The target is an AraC family transcriptional regulator from Vibrio ishigakensis, possibly a single domain of it.

Target sequence: MVSNLIKESLEIGFLDRVINFIESKLESEISLPMLSQYLGVSESTVKRKLASEKHTFSELVRDKRVSRGATLLRAGRTPITQIADACGYKTAAHFSAAFKSVYGCTPKTFRRERRQP

Starting nanobody binder, numbered sequentially along the chain: QVQLQESGGGLVQPGGSLRLSCAASGSILLLNDMGWYRQPPGKQREWVATIASFGGIDYADSVKGRFAISRDNAKNTVYLQMNDLKPEDTAVYYCNAQRGRRSSWGQGTQVTVSS

Modelled complex:
Amino acid sequence: MVSNLIKESLEIGFLDRVINFIESKLESEISLPMLSQYLGVSESTVKRKLASEKHTFSELVRDKRVSRGATLLRAGRTPITQIADACGYKTAAHFSAAFKSVYGCTPKTFRRERRQP
Amino acid sequence: QVQLQESGGGLVQPGGSLRLSCAASGSILLLNDMGWYRQPPGKQREWVATIASFGGIDYADSVKGRFAISRDNAKNTVYLQMNDLKPEDTAVYYCNAQRGRRSSWGQGTQVTVSS
């Protein structure tokens, strides 16, 4: 709830808890019900609190997974298929589509250009 | 939109230390990859260090072991601790916030390493 009145760092604390959960599960299936259980609040509460800061759970998961992908791509050695698996994607195609939606270019292009965020 | 302000630059002798700060507007450190870049005189801007939104940290080879990036979410600030500074570290240092295609840059702070 936006109205957690105990701590004004709630947004940081709430997002921090969401991010920590996502990071602990990056290689696995992640679902909103799982996050809801972890946080001890309803799914609708999670959605509302995220939406108040213009986030969705699915976008946060995607962004975190492809951010890890970007880190692995900058290392310059791991095959795209292995990176996709390490980021929780079943296929390189799914990873590449998600990566492109976030970074505006394919993983192959990103690696070749060695752009840092 | 994210606004970034660097500080902490200055003149220092070789072997010295400086700590750069990057104050960010809003609560953005959890959602952005934060980084430091530098532009040496007459050269292109080059990457120095990144602290990813998921917490991973990476450094350019030229600064590894001498520089340390960190963040303080409560102060919404990213730091670059620079130790064992060398003349080749002389540059304007820029803070960057990156979330996908969205990129924000500070105005830069000058670091000069000279005897």

All structures and binding effects here come from computation, not experiment.

## Round 1: Gly100

The starting design, our current lead, has no reliable pose, so Gly100 in its CDR3 loop has no assignable contacts. Does Gly100Met make the binder less effective in the model?

Prediction: Yes, less effective. The pose stays uncertain, so contacts cannot explain the drop.

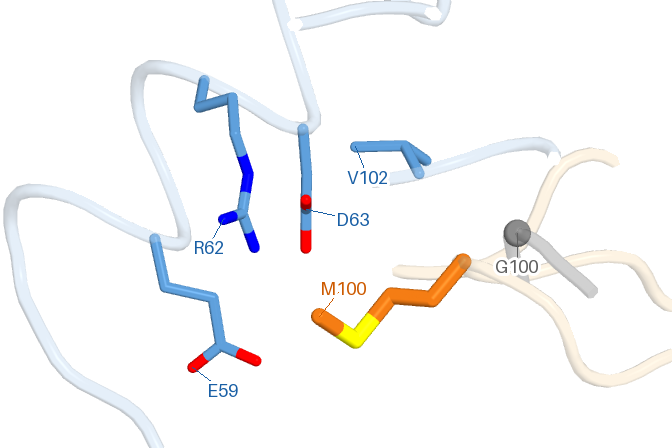
Gly100Met, with the old residue gray, the new one orange, and target Glu59, Arg62, Asp63 and Val102 blue. The close-ups each come from a single predicted structure, whose polar contacts are dashed; the description keeps to bonds found in a majority of the models.

## Round 2: Met34

Binder Met34, in CDR1, also has no known partner. How would Met34Val change predicted engagement with the target?

Prediction: It weakens engagement. No pose is established. This position usually faces a nanobody's core, so shortening it may disturb the loop's support.

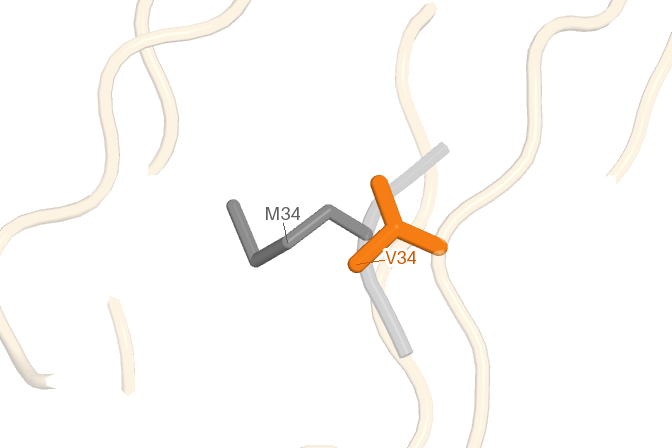
Met34Val, with no target residue near enough to draw.

## Round 3: Gln98

Gln98Val replaces a polar CDR3 residue, whose contacts are unknown, with a small hydrophobic one. Is the expected result better, worse or a tie?

Prediction: Worse. The binder's placement remains unresolved, and so does the cause.

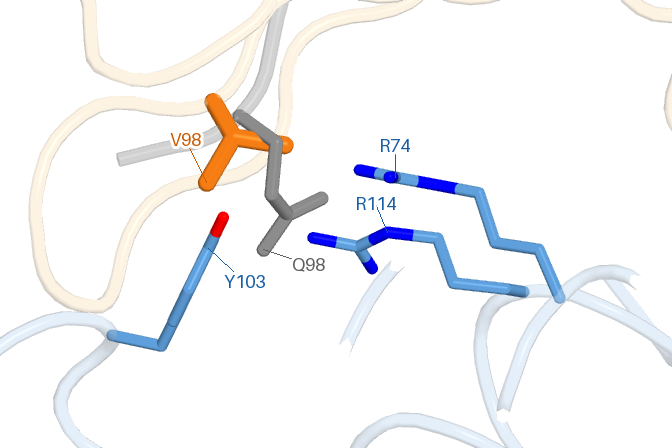
Gln98Val, with the old binder overlaid on the new pose, beside target Arg74, Tyr103 and Arg114.

## Round 4: Gly100

Gly100Arg puts a long, positive side chain on the still unplaced CDR3. Does modelled binding get worse or better?

Prediction: Worse, most likely. There is no dependable pose, but with both methionine and arginine losing, the loop may need glycine's small size or flexibility.

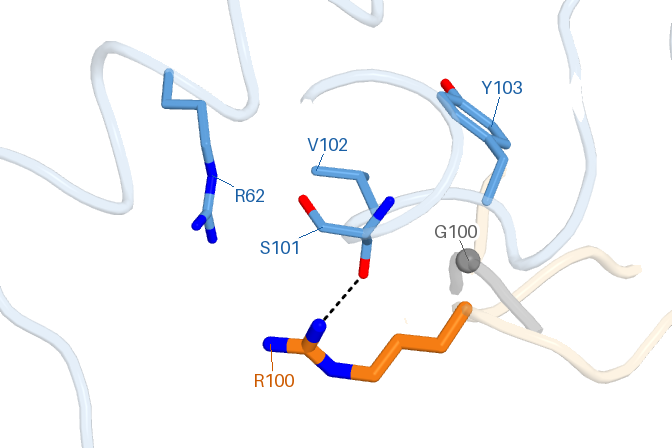
Gly100Arg, with target Arg62, Ser101, Val102 and Tyr103.

## Round 5: Asp33, Phe54 and Arg99

Asp33Lys + Phe54Trp + Arg99Val reverses a charge in CDR1, enlarges a ring in CDR2 and removes a charge in CDR3, all at positions without defined contacts. Is predicted binding gained or reduced?

Prediction: Reduced. No trustworthy interface appears, and the loss cannot be assigned to one mutation.

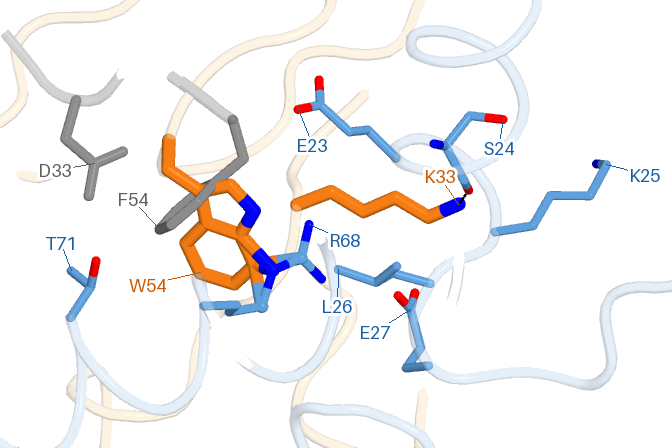
Phe54Trp and Asp33Lys, with target residues including Glu23, Leu26, Arg68 and Thr71.

## Round 6: Ser27, Ala52 and Arg99

Ser27Tyr + Ala52Lys + Arg99Glu enlarges small residues in CDR1 and CDR2 and reverses a CDR3 charge. None has a known partner. Is the binder expected to become less effective?

Prediction: Yes, less effective. The pose is still uncertain. This round and the previous one both remove Arg99, but neither isolates it.

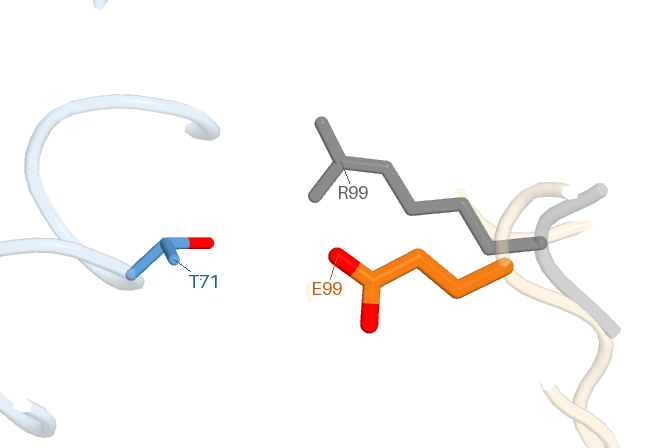
Arg99Glu, with the old binder overlaid on the new pose, beside target Thr71.

## Round 7: Leu31, Thr50 and Gly100

Leu31Ile + Thr50Ile + Gly100Leu places a branched hydrophobic residue in each CDR, again where contacts are unknown. What happens to computed engagement?

Prediction: It weakens. No reliable pose emerges. The drop fits the earlier Gly100 replacements, though the other mutations may contribute.

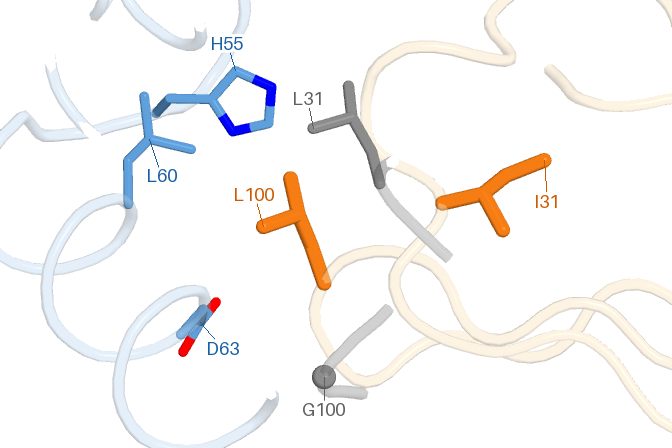
Gly100Leu and Leu31Ile, with the old binder overlaid on the new pose, beside target His55, Leu60 and Asp63.

## Round 8: Phe54

Phe54Trp now comes alone, enlarging a CDR2 ring that has no established contacts. Would you predict better, worse or a tie?

Prediction: Roughly a tie. Neither aromatic residue yields a convincing pose, and the starting design remains the current lead.

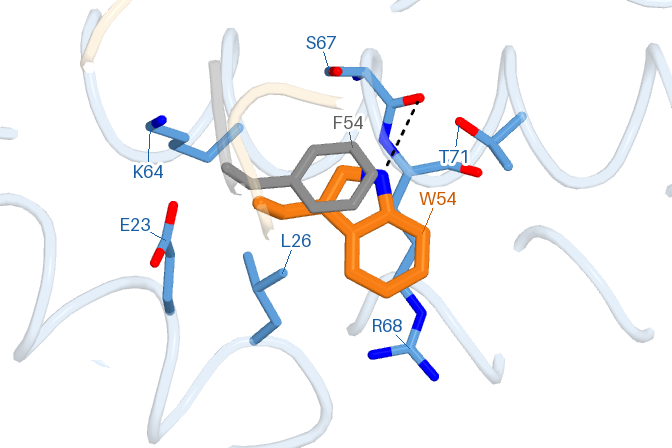
Phe54Trp, with target Glu23, Leu26, Lys64, Ser67, Arg68 and Thr71.

## Round 9: Phe54

Phe54Gln exchanges that same unplaced ring for a flexible, polar side chain. Does predicted binding get worse or better?

Prediction: Much better, most likely. The binder now has a defined pose, with Gln54 resting against target Glu23 and hydrogen bonding to the backbone of target Lys64. A slender side chain probably fits this partly charged surface better than either ring. This variant becomes the current lead.

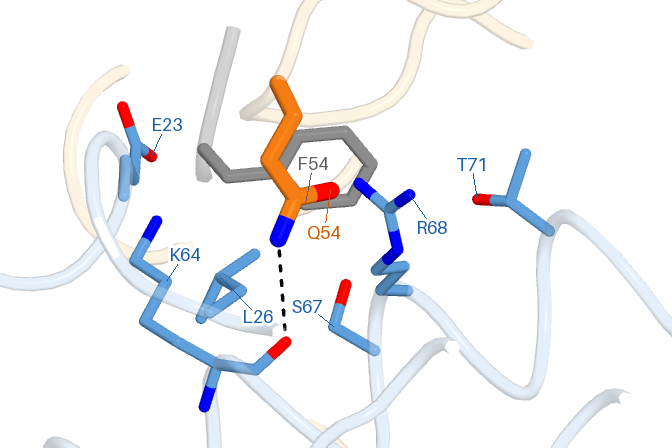
Phe54Gln, with target residues including Glu23, Leu26 and Lys64.

## Round 10: Leu30

In the current lead, CDR1's Leu30 lies against target Leu15 and Asp16, and its backbone hydrogen bonds to target Lys64. Is modelled binding gained or reduced with Leu30Phe?

Prediction: Greatly reduced. The pose becomes unreliable. Phenylalanine is also hydrophobic, so its broad, rigid ring may simply be the wrong shape for this helical surface.

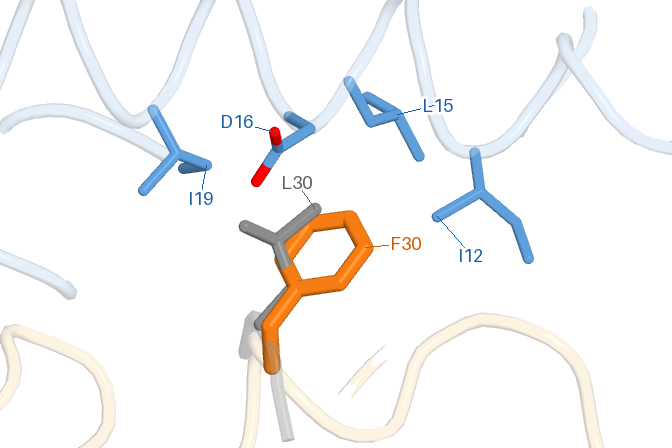
Leu30Phe, with target Ile12, Leu15, Asp16 and Ile19.

## Round 11: Gly100

Binder Gly100 only grazes target Val102 and Tyr103. Does Gly100Asp make the binder less effective in the model?

Prediction: Yes, far less effective. The defined pose is lost. Such light contact hardly explains the drop, which again suggests that the loop depends on glycine's compactness or backbone freedom.

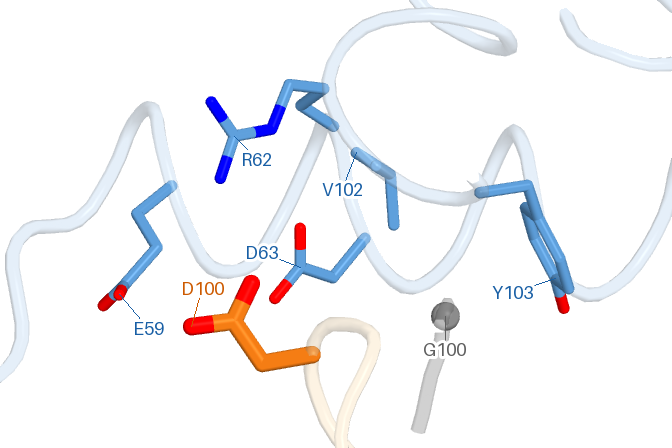
Gly100Asp, overlaid on the earlier design's pose, with target Glu59, Arg62, Asp63, Val102 and Tyr103.

## Round 12: Leu31

CDR1's Leu31 sits against target Ile19. How would Leu31Asn change predicted engagement?

Prediction: It weakens engagement sharply. The binder no longer has a clear placement. Asparagine is close to leucine in size, but its polar amide is probably a poor partner for isoleucine's hydrocarbon surface.

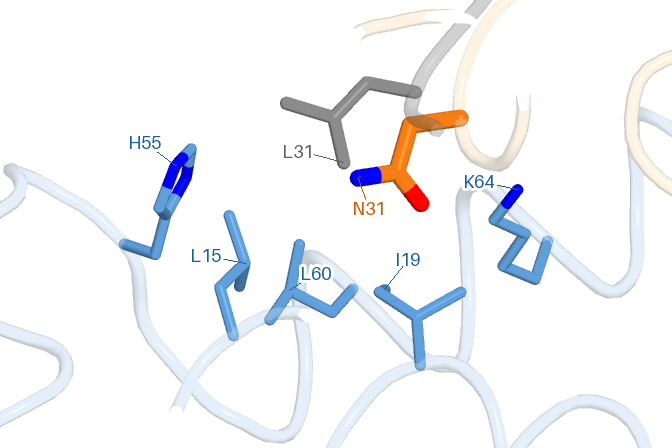
Leu31Asn, overlaid on the earlier design's pose, with target Leu15, Ile19, His55, Leu60 and Lys64.

## Round 13: Leu30

Leu30Met puts an unbranched hydrophobic chain where leucine meets target Leu15 and Asp16. Is the expected result better, worse or a tie?

Prediction: Far worse. The pose loses its certainty, as it did with phenylalanine. Hydrophobicity alone seems insufficient, and the site may need a compact, branched shape.

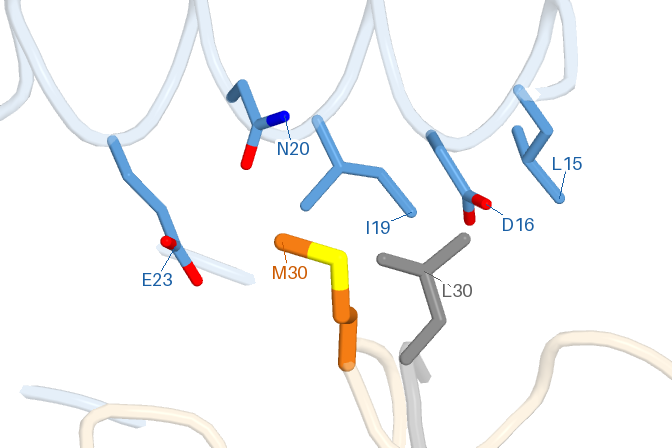
Leu30Met, with target Leu15, Asp16, Ile19, Asn20 and Glu23.

## Round 14: Gln98

Gln98, in CDR3, makes no consistent contact with the target. Does computed binding get worse or better with Gln98Phe?

Prediction: Much better, most likely. Phe98 settles against target Val102, Tyr103 and Pro117, a patch whose hydrocarbon and ring surfaces suit an aromatic partner. Valine, tried on the starting design, may have been too short to reach it.

Other contacts shift too. Binder Asp33 trades a salt bridge with target Arg74 for a hydrogen bond to Tyr103, and binder Tyr37 gains one to the backbone of target Pro117. Binder Trp47 moves from target Arg115 to Gln116, while binder Asp58 loses its salt bridge to Arg115. The variant becomes the current lead.

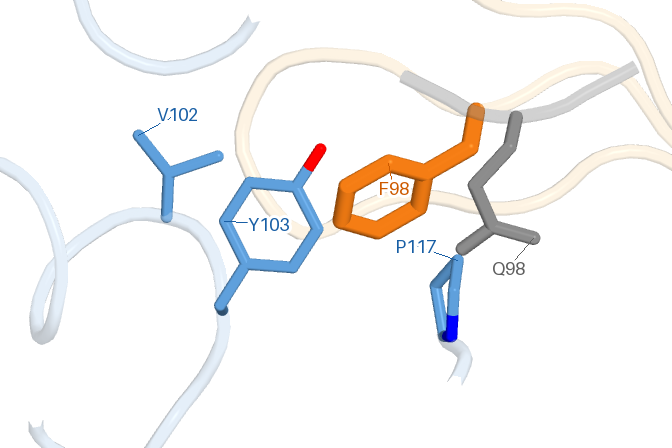
Gln98Phe, with target Val102, Tyr103 and Pro117.

## Round 15: Leu30, Gln54 and Arg101

Binder Leu30 now touches target Leu15, Asp16 and Ile19, and its backbone bonds to Lys64. Binder Gln54 meets Glu23 and the Lys64 backbone, and CDR3's Arg101 leans on target Val102. Is predicted binding gained or reduced with Leu30Ile + Gln54Met + Arg101Gly?

Prediction: Gained. Ile30 gives up Ile19 but keeps the other contacts, consistent with a preference for compact, branched residues. Met54 loses the hydrogen bond but touches both Glu23 and Leu26, while Gly101 only brushes Val102. The added hydrophobic contact with Leu26 may help, though no single mutation can take the credit. All three enter the current lead.

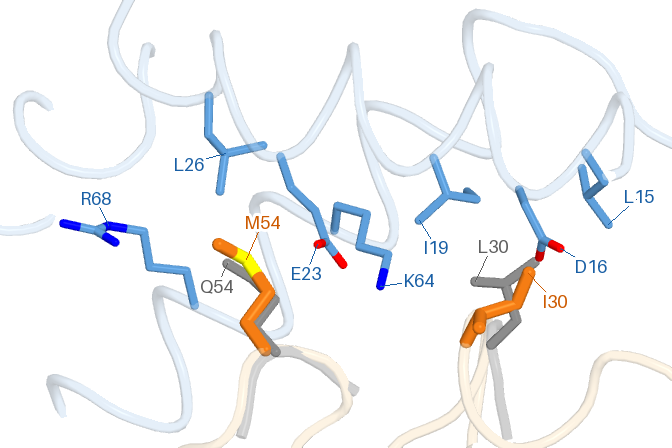
Leu30Ile and Gln54Met, with target residues including Leu15, Asp16, Glu23, Leu26 and Lys64.

## Round 16: Leu31, Ser53 and Phe98

Binder Leu31 contacts target Leu15 and Ile19, CDR2's Ser53 hydrogen bonds to Lys64, and Phe98 covers Val102, Tyr103 and Pro117. Is Leu31Phe + Ser53Gly + Phe98Glu expected to make the binder less effective?

Prediction: Yes, far less effective. No dependable pose remains. Crowding at position 31, the missing serine hydroxyl and a charge facing the hydrophobic patch are all plausible causes, but they cannot be separated.

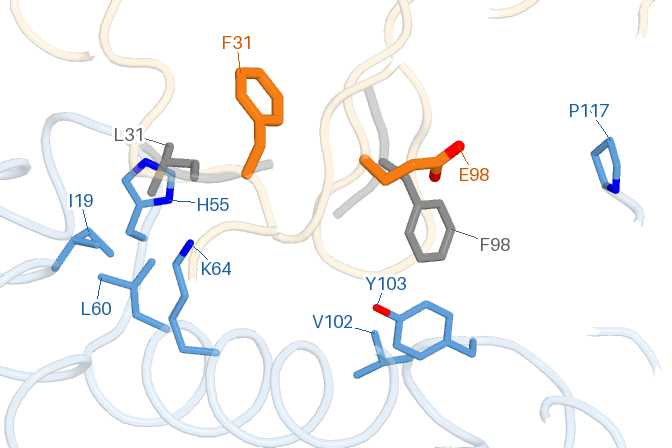
Leu31Phe and Phe98Glu, with target residues including Ile19, Val102, Tyr103 and Pro117.

## Round 17: Gly100

Binder Gly100 now lightly touches target Arg62, Asp63 and Val102. How would Gly100Pro change modelled engagement?

Prediction: It weakens engagement greatly. Pro100 presses against Asp63 and Val102, binder Ser53 gains a hydrogen bond to target Ser67, and binder Met54 reaches Ser67 and Arg68. However, binder Arg99 stops packing against Asp63. Proline's rigid backbone probably reshapes the loop at a cost these new contacts cannot repay.

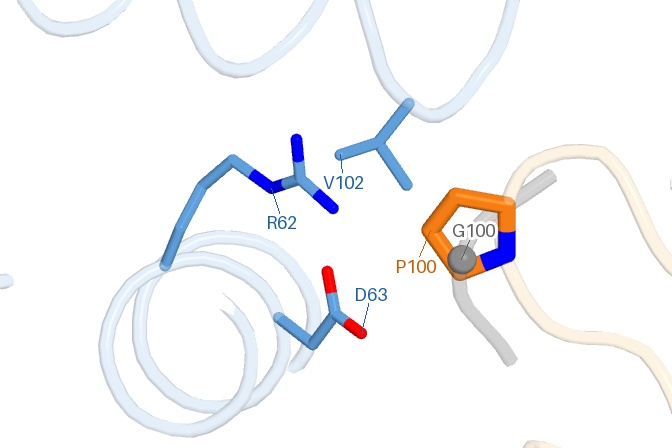
Gly100Pro, with target Arg62, Asp63 and Val102.

## What the predictions favor

The best design overall comes from round 15 and carries Leu30Ile + Phe54Met + Gln98Phe + Arg101Gly. It has a well-defined modelled interface and is predicted to bind far better than the start.

Final sequence: QVQLQESGGGLVQPGGSLRLSCAASGSILILNDMGWYRQPPGKQREWVATIASMGGIDYADSVKGRFAISRDNAKNTVYLQMNDLKPEDTAVYYCNAFRGGRSSWGQGTQVTVSS

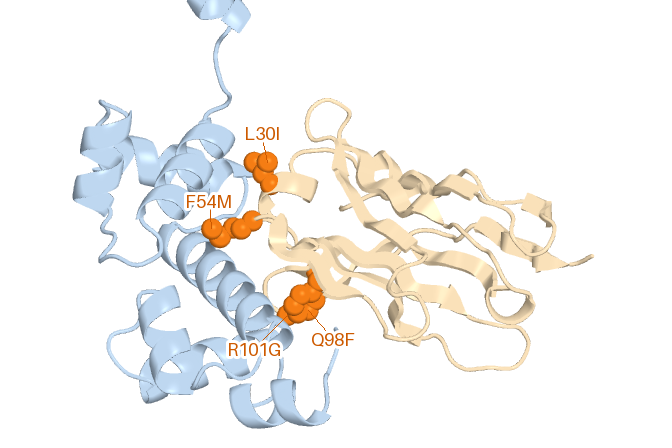
The whole final complex, with the target pale blue, the binder pale orange and the side chains that differ from the start as orange spheres.

The predictions favor hydrophobic contact at two target patches. Leu15 and Ile19 suit branched aliphatic residues in CDR1: leucine or isoleucine at binder position 30, and leucine at 31. Val102, Tyr103 and Pro117 suit phenylalanine at binder position 98. Beside target Glu23 and Leu26, binder position 54 does best with a slender, flexible chain such as glutamine or methionine.

Polar contacts accompany these, though none is tested in isolation. In the final model, binder Ser53 and the Ile30 backbone hydrogen bond to target Lys64, binder Asp33 bonds to Ser67, and binder Arg99 forms a salt bridge with Asp63. The framework joins in, with its Tyr37, Trp47 and Asp61 meeting target Pro117, Gln116 and Arg114, respectively.

The predictions argue against phenylalanine or methionine at binder position 30, a polar residue such as asparagine at 31, and aromatic rings at 54. They also favor keeping Gly100, since every variant that replaces it fares worse, even when it adds contacts.